Substitutions in a minibinder directed at a putative acetyltransferase

The target is a putative acetyltransferase from Pseudomonadota. The site considered here comprises parts of several helices, strands and adjoining loops.

Target sequence: MRIALADLADPRVRDLVAFHQRAMIAGSPPGLSFALDLSGLQADGVKVWAVEIDGQVAAIGALKRLDAARGEVKSMRTHPDFLRRGLAAALLETIIADAQAQGLSVLSLETGSGPAFEPVLALYRRRGFVNGEAFADYVLTDFNQCLHLRLD

Starting minibinder, 79 residues: MTEMEKKLKAVAEKMKPYLEKGDDKGAMEVLSKVDLTEDEAVELYKQLKAYLKSKGEPKENIENLDIIRSNAMGESNVR

Computed backbone of the complex, before any changes:
Amino acid sequence: MRIALADLADPRVRDLVAFHQRAMIAGSPPGLSFALDLSGLQADGVKVWAVEIDGQVAAIGALKRLDAARGEVKSMRTHPDFLRRGLAAALLETIIADAQAQGLSVLSLETGSGPAFEPVLALYRRRGFVNGEAFADYVLTDFNQCLHLRLD
Amino acid sequence: MTEMEKKLKAVAEKMKPYLEKGDDKGAMEVLSKVDLTEDEAVELYKQLKAYLKSKGEPKENIENLDIIRSNAMGESNVR
């Protein structure tokens, strides 16, 4: 297993980004979620990692710098053939380490609510993320929630 | 047939029409109303994927099942 900054020109990375976009649309109420497209992942302040296993891109995850003190975990997706191998946890640790190296004080994320999101929330809560206020341009609704991890 | 097998059969039968139409949101709505263990979910998706392949469903409809599985079983789906 190899974790490194993603080459967004790599067809394997692009395919998993596209899969993530379709999955976020399918898993969200209309108009309540839109994953970053390829150009959004190439924007200033966004770093993308990929997990490679046996010549395949098995997972992706991104860190978006919001300001001098804050980052956002974005675009986390494990390829369906690689589920339940701890890849998401490994990516999250890589992202946390990079956020700490950048000197960020807090790492935040926004995700859905309900039974379909409980497994995903378990990962972040186990790592120490806690529910809190909305951040960036997000507004809390009945569907979404925001979680935060202090890095300092 | 065990209680688990009856439960999974009932869920699968409700999901099949949506999956055959490529209606991911409908299939996910059925799934959202059922409390499945991790092992039950794995078995359900295995049976549904085998079913869709046996019916000769379009690759897109089979891939939509992978999307549903990834959303329901993924450890890290962050928007």

All structures are computed, and every effect on binding is a prediction drawn from them, not a measurement. Each variant is made from, and compared with, the reference, meaning the best design up to that point.

(1) Asn71Leu replaces an amide in binder helix 4. The starting design has no reliably modelled pose, so its contacts are unknown. Following the substitution, predicted binding is essentially unaltered, and the pose remains uncertain.

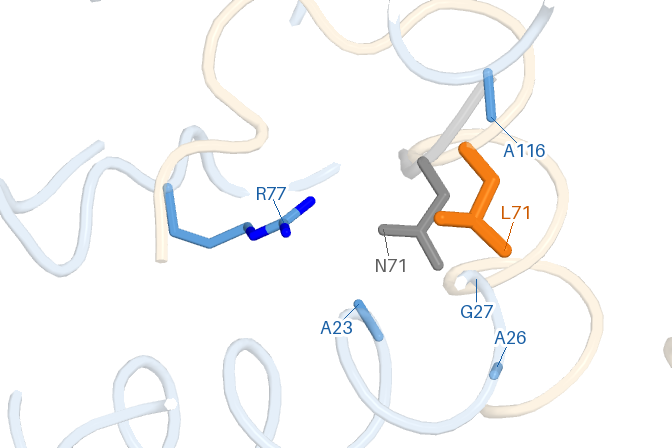
Asn71Leu, with the old side chain in gray, the new one in orange, and target residues including Ala23 and Arg77 in blue. The close-ups each come from a single predicted structure, whose polar contacts are dashed; the text goes by what most predictions agree on, which may be fewer bonds.

(2) Glu38Asp and Glu75Asp shorten two acids with unknown partners, in helix 3 and the binder's C-terminal tail. The target is expected to be bound about as well as by the reference. No dependable pose emerges.

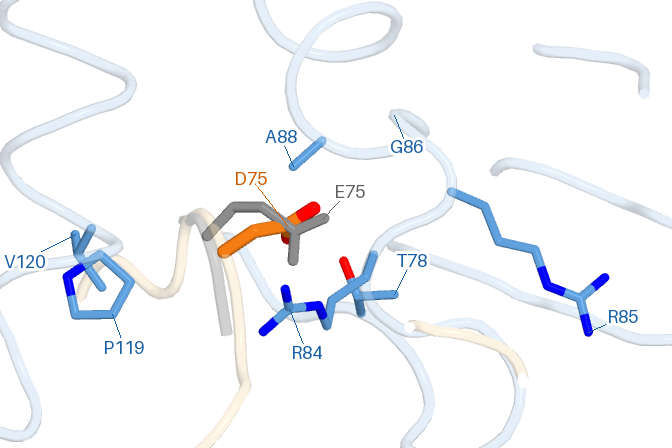
Glu75Asp with target Thr78, Arg84 and Ala88.

(3) Ser76His places a ring in the tail, where the serine's contacts are undefined. The predicted affinity class is unaltered, and the binder's placement stays unresolved.

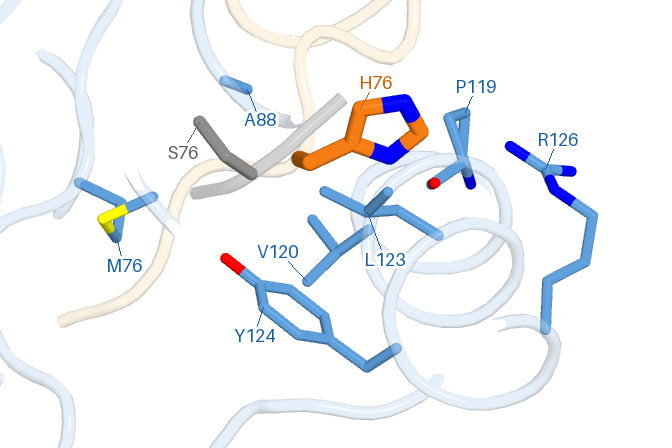
Ser76His with target Met76, Val120 and Tyr124.

(4) Ala72Ile enlarges a helix 4 residue with no assigned contacts. Relative to the reference, it seems to leave modelled complex formation unaffected. The added hydrophobic bulk does not settle the pose.

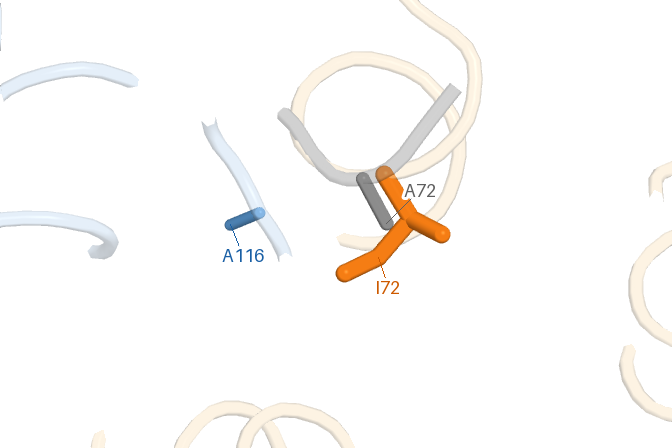
Ala72Ile with target Ala116.

(5) Lys25Tyr replaces a helix 2 lysine whose partners are likewise unknown. It would seem to leave predicted affinity where it was. The tyrosine grazes target Ala26, Ser28 and Ser113 to Pro115, probably too lightly to matter.

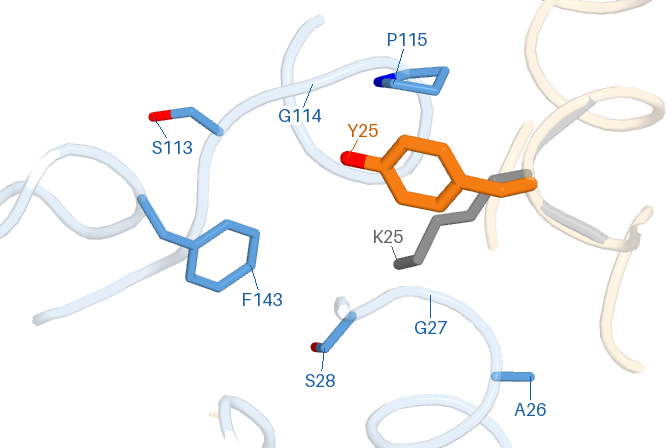
Lys25Tyr with target Ala26, Ser28 and Pro115, the old binder superposed on the new pose.

(6) Glu38Gln removes a charge and Asn71Ile an amide, neither with defined contacts. Following these substitutions, predicted binding is reduced. Without a reliable pose, contacts cannot explain the loss or assign it to either change.

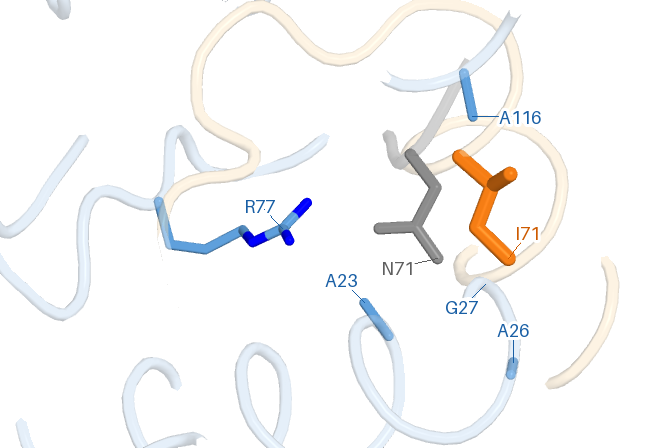
Asn71Ile with target Ala23, Ala26 and Arg77.

(7) Ala72Phe puts an aromatic ring in place of the helix 4 alanine, still without known partners. The target is predicted to be bound about as well as by the reference. As with isoleucine, the pose stays uncertain.

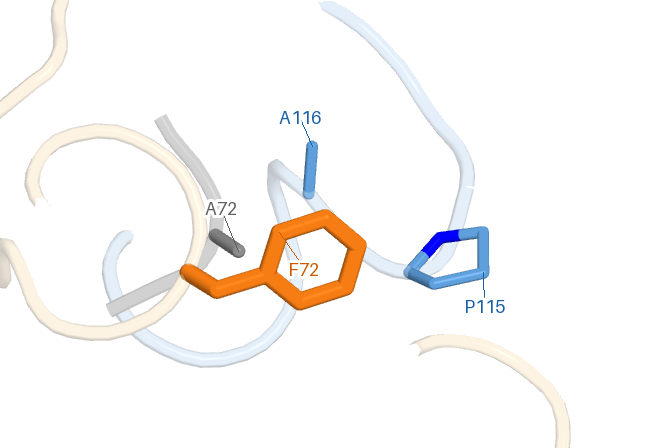
Ala72Phe with target Pro115 and Ala116.

(8) Arg69Phe replaces a helix 4 arginine with undefined contacts. The predicted affinity class is improved, and this variant becomes the reference. The binder now has an interpretable pose, although Phe69 only brushes target Leu83. So light a contact hardly explains the gain; removing a positive charge near a site bearing target Arg77 and Arg84 may matter more.

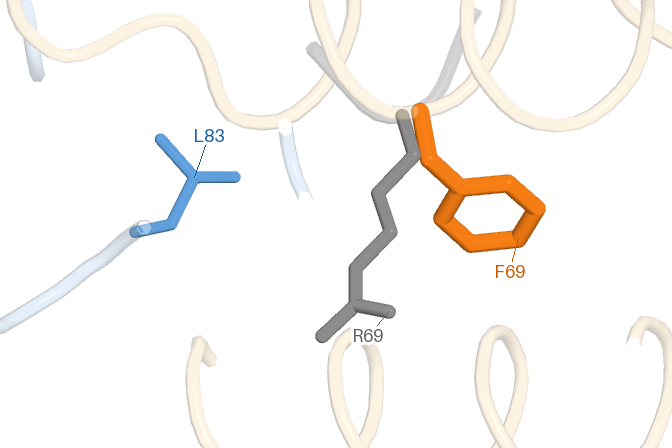
Arg69Phe with target Leu83.

(9) Glu75Asp, now alone, shortens a side chain that rests against target Leu83 and Ala88 and hydrogen-bonds to the Ala88 backbone. Relative to the reference, modelled complex formation seems unaffected. The aspartate merely skims target Ala88, Pro119, Val120 and Leu123, while binder Arg79 gains a hydrogen bond to the backbone of target Leu32, possibly in compensation. Glu75 is retained.

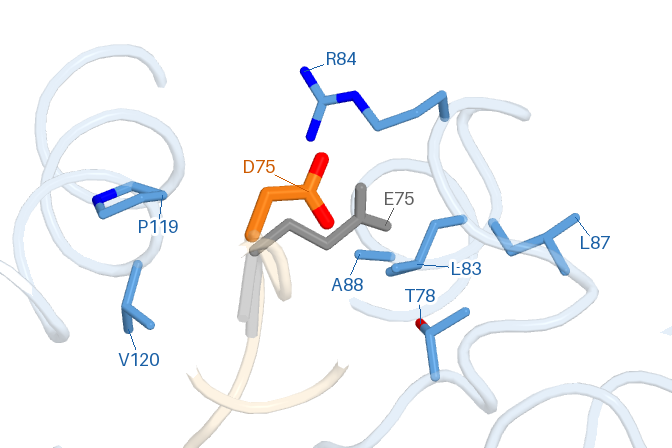
Glu75Asp with target Leu83, Ala88 and Pro119.

(10) Asp66Glu lengthens a helix 4 acid that lies against target Phe19 and Pro80, close to the like charge of Asp81. It would seem to leave predicted affinity far higher, and it is carried forward. Glu66 keeps those neighbours and also reaches target His79. Binder Glu63 now meets Phe19, although binder Arg79 loses its backbone hydrogen bond with target Ser75. The extra methylene plausibly seats the helix better, even with Asp81 still nearby.

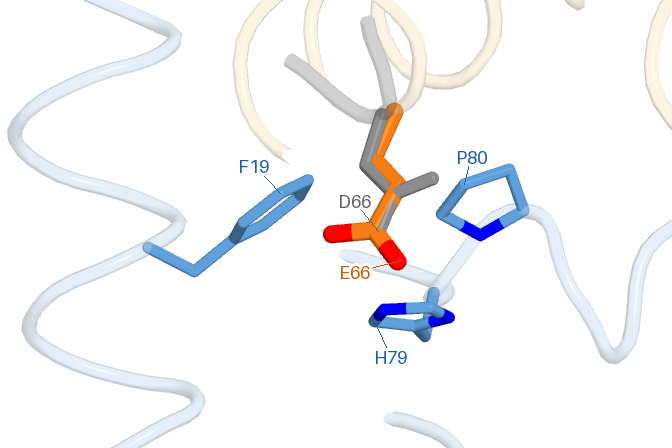
Asp66Glu with target Phe19, His79 and Pro80.

(11) Glu38Tyr replaces a helix 3 acid that packs against target Arg84 and forms a salt bridge with it. Following the substitution, predicted binding is reduced. Tyrosine keeps the packing but loses the charge pairing, a likely cause. Binder Val42 and Glu63 also lose contact with target Arg84 and Phe19, respectively, and the backbone of binder Asn77 no longer hydrogen-bonds to target Thr111.

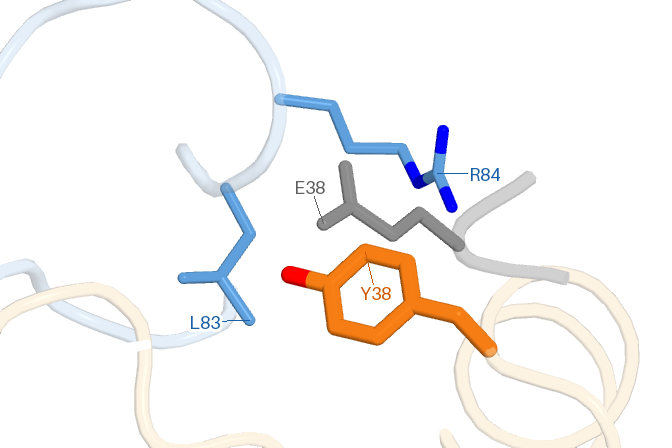
Glu38Tyr with target Leu83 and Arg84.

(12) Tyr45Asp removes a helix 3 ring that sits on target Pro80 and Asp81 and hydrogen-bonds to the latter. The target is expected to be bound far worse than by the reference. Asp45 makes no lasting contact, and binder Glu38 and Asp39 lose their salt bridges to target Arg84. New contacts elsewhere, including binder Met28 with target Ala26, suggest a shifted pose. Aspartate is probably too short to cover the proline and may be repelled by Asp81.

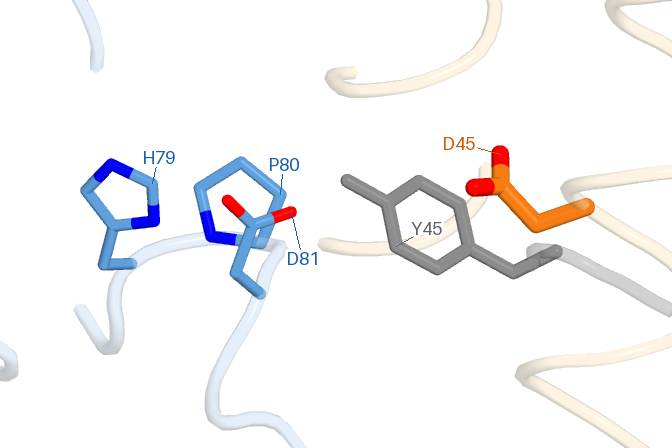
Tyr45Asp with target His79, Pro80 and Asp81.

(13) Asp24Leu is combined with Ser76Gly. Asp24, in helix 2, has no persistent partner, whereas Ser76 lies against target Arg77 and hydrogen-bonds to the Thr78 backbone. The predicted affinity class is improved, and both substitutions enter the reference. Leu24 meets target Ala26, and the Gly76 backbone hydrogen-bonds to target Tyr124. Binder Arg79 regains its backbone bond with target Ser75, while the tail gives up packing against target Glu110 and its bond to Thr111. Added nonpolar contact and a more pliable tail may each help, but their shares cannot be separated.

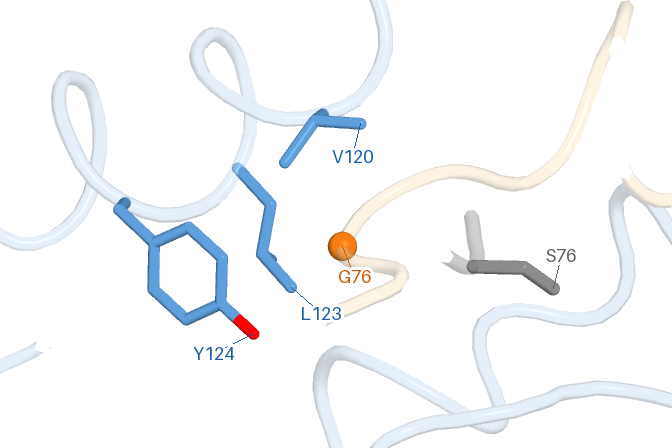
Ser76Gly with target Val120, Leu123 and Tyr124, the old binder superposed on the new pose.

(14) Gly74Met and Glu75Ile alter the base of the tail. Gly74 lightly touches target Pro119 and Val120, and Glu75 now only grazes target Ala88, Pro119 and Leu123. Relative to the reference, the pair seems to disfavor modelled complex formation. Met74 packs against target Phe117 and Val120, while Ile75 stays marginal. Losing glycine's flexibility or glutamate's charge may outweigh the new packing.

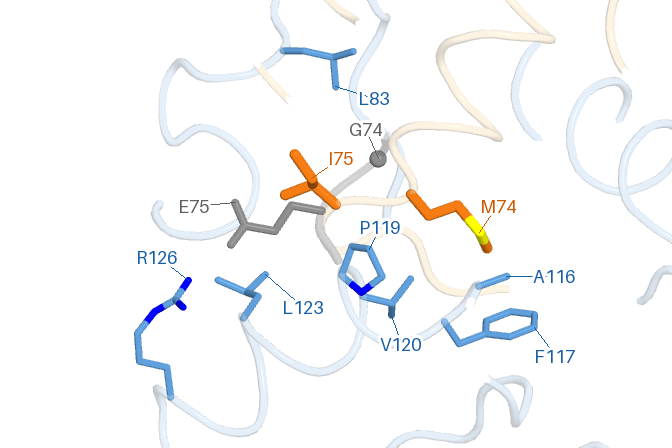
Gly74Met and Glu75Ile with target Phe117, Pro119, Val120 and Arg126.

(15) Gly76Val adds a branched side chain where the binder backbone hydrogen-bonds to target Tyr124. It would seem to leave predicted affinity lower. The bond disappears, and valine makes only glancing contacts, including target His20, Met76 and Val120. Its branching probably restricts a conformation open to glycine.

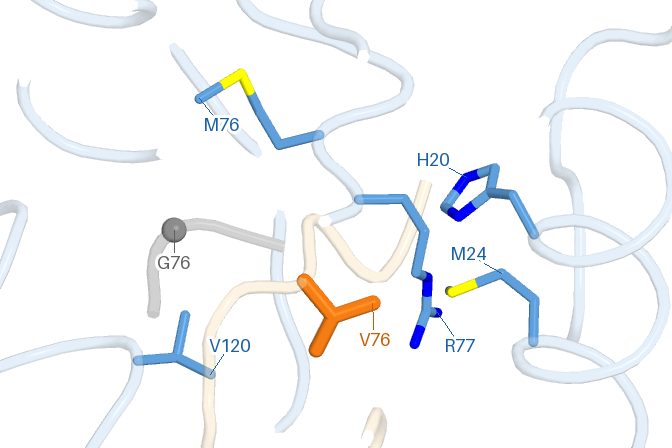
Gly76Val with target His20, Met76 and Val120, the old binder superposed on the new pose.

(16) Glu66Leu and Arg79Val remove two charges. Glu66 contacts target Phe19, His79 and Pro80; the terminal Arg79 lies against target Met24 and Phe34 and forms a salt bridge with Glu110. Following these substitutions, predicted binding is reduced. Leu66 loses His79, while Val79 contacts target Met24 and Ala35 and keeps the backbone bond with Ser75 but not the salt bridge. Either loss could be responsible.

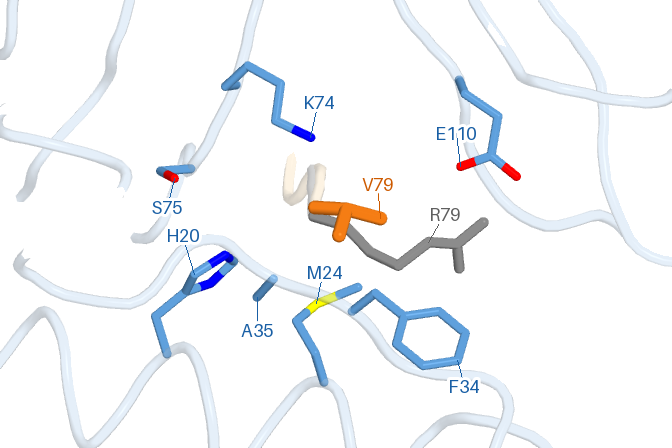
Arg79Val with target Met24, Phe34, Ser75 and Glu110.

(17) Tyr45Glu and Arg79Phe replace the ring on target Pro80 and Asp81 and the partner of target Glu110. The target is predicted to be bound far worse than by the reference. Glu45 has no stable contact, and binder Asp39 and Val42 disengage from target Arg84. Phe79 packs broadly, including against target Met24, Phe34 and Phe143, but forms no salt bridge. The resemblance to Tyr45Asp suggests that position 45 accounts for much of the loss, although Arg79Phe may contribute.

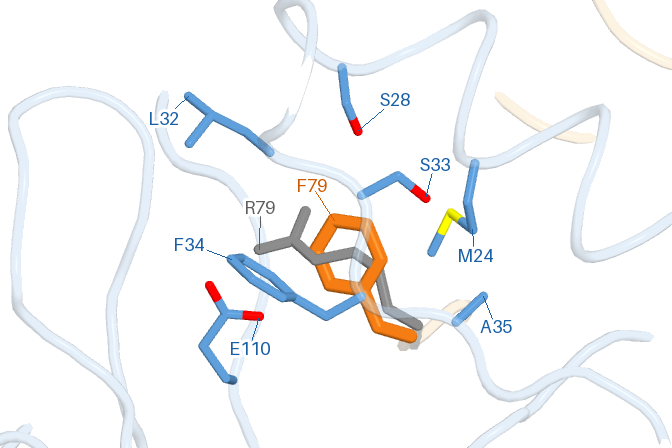
Arg79Phe with target Met24, Ser33, Phe34 and Glu110.

(18) Met73Tyr is combined with Val78Leu. Met73, in helix 4, rests on target Leu83. Val78, in the tail, contacts target Lys74, Met76 and Tyr124, and its backbone hydrogen-bonds to target His20, Ser75 and Met76. The predicted affinity class is improved, and both substitutions are kept. Tyr73 only brushes Leu83, whereas Leu78 preserves the backbone bonds and exchanges Lys74 for target Val73 and Leu109. Better reach onto these hydrophobic strand residues is a plausible reason, but neither substitution is tested alone.

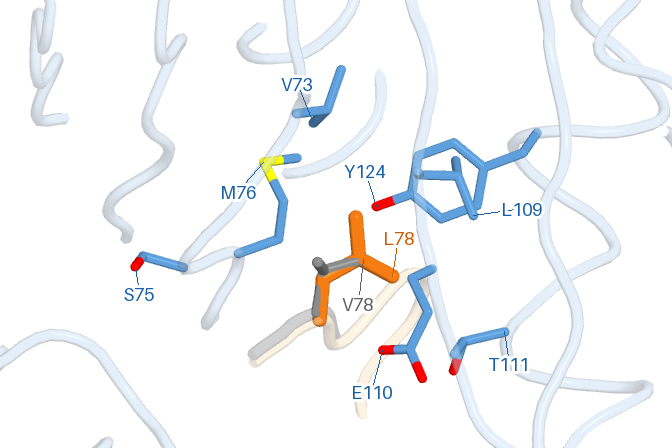
Val78Leu with target Val73, Met76, Leu109 and Tyr124.

(19) Ile67Leu moves the branch of a helix 4 side chain lying against target Phe19, Arg22 and Ala23. Relative to the reference, it seems to leave modelled complex formation unaffected. Leucine keeps the same partners, and binder Arg79 picks up target Phe34. This patch apparently accepts either isomer, and Ile67 stays.

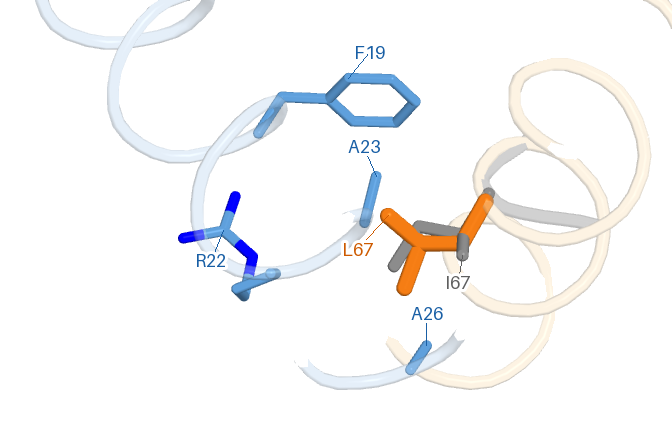
Ile67Leu with target Phe19, Arg22 and Ala23.

The best design overall is variant 18, carrying Asp24Leu, Asp66Glu, Arg69Phe, Met73Tyr, Ser76Gly and Val78Leu. Its interface is confidently modelled, and it is predicted to bind far better than the starting design.

Final sequence: MTEMEKKLKAVAEKMKPYLEKGDLKGAMEVLSKVDLTEDEAVELYKQLKAYLKSKGEPKENIENLEIIFSNAYGEGNLR

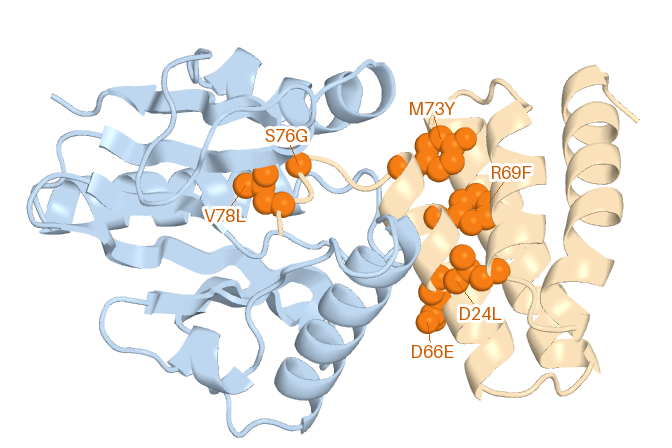
The final complex, with the target in pale blue, the binder in pale orange and side chains that differ from the start as orange spheres.

Against this target, the predictions favor a binder that engages through helices 3 and 4 and a flexible tail. On helix 3, they favor tyrosine at 45 against target Pro80 and Asp81, and an acid at 38 facing target Arg84. Binder Asp39 and Lys49 add salt bridges to Arg84 and Asp81, respectively. On helix 4, they favor glutamate over aspartate at 66 and either isoleucine or leucine at 67, both positions lying against target Phe19, and phenylalanine over arginine at 69. Binder Ser70 and Asn71 supply hydrogen bonds to target Arg77.

In the tail, the favored arrangement has glycine at 76, a leucine at 78 that reaches the target's hydrophobic strand residues while its backbone pairs with target Ser75 and Met76, and binder Glu75 and Arg79 opposite target Arg126 and Glu110. Support for Leu24, Tyr73, Leu78 and Arg79 comes only from combined substitutions. The predictions disfavor an acid at 45 most strongly, followed by tyrosine at 38, valine at 76, and the paired hydrophobic replacements at 74 and 75 or at 66 and 79, even where these add packing.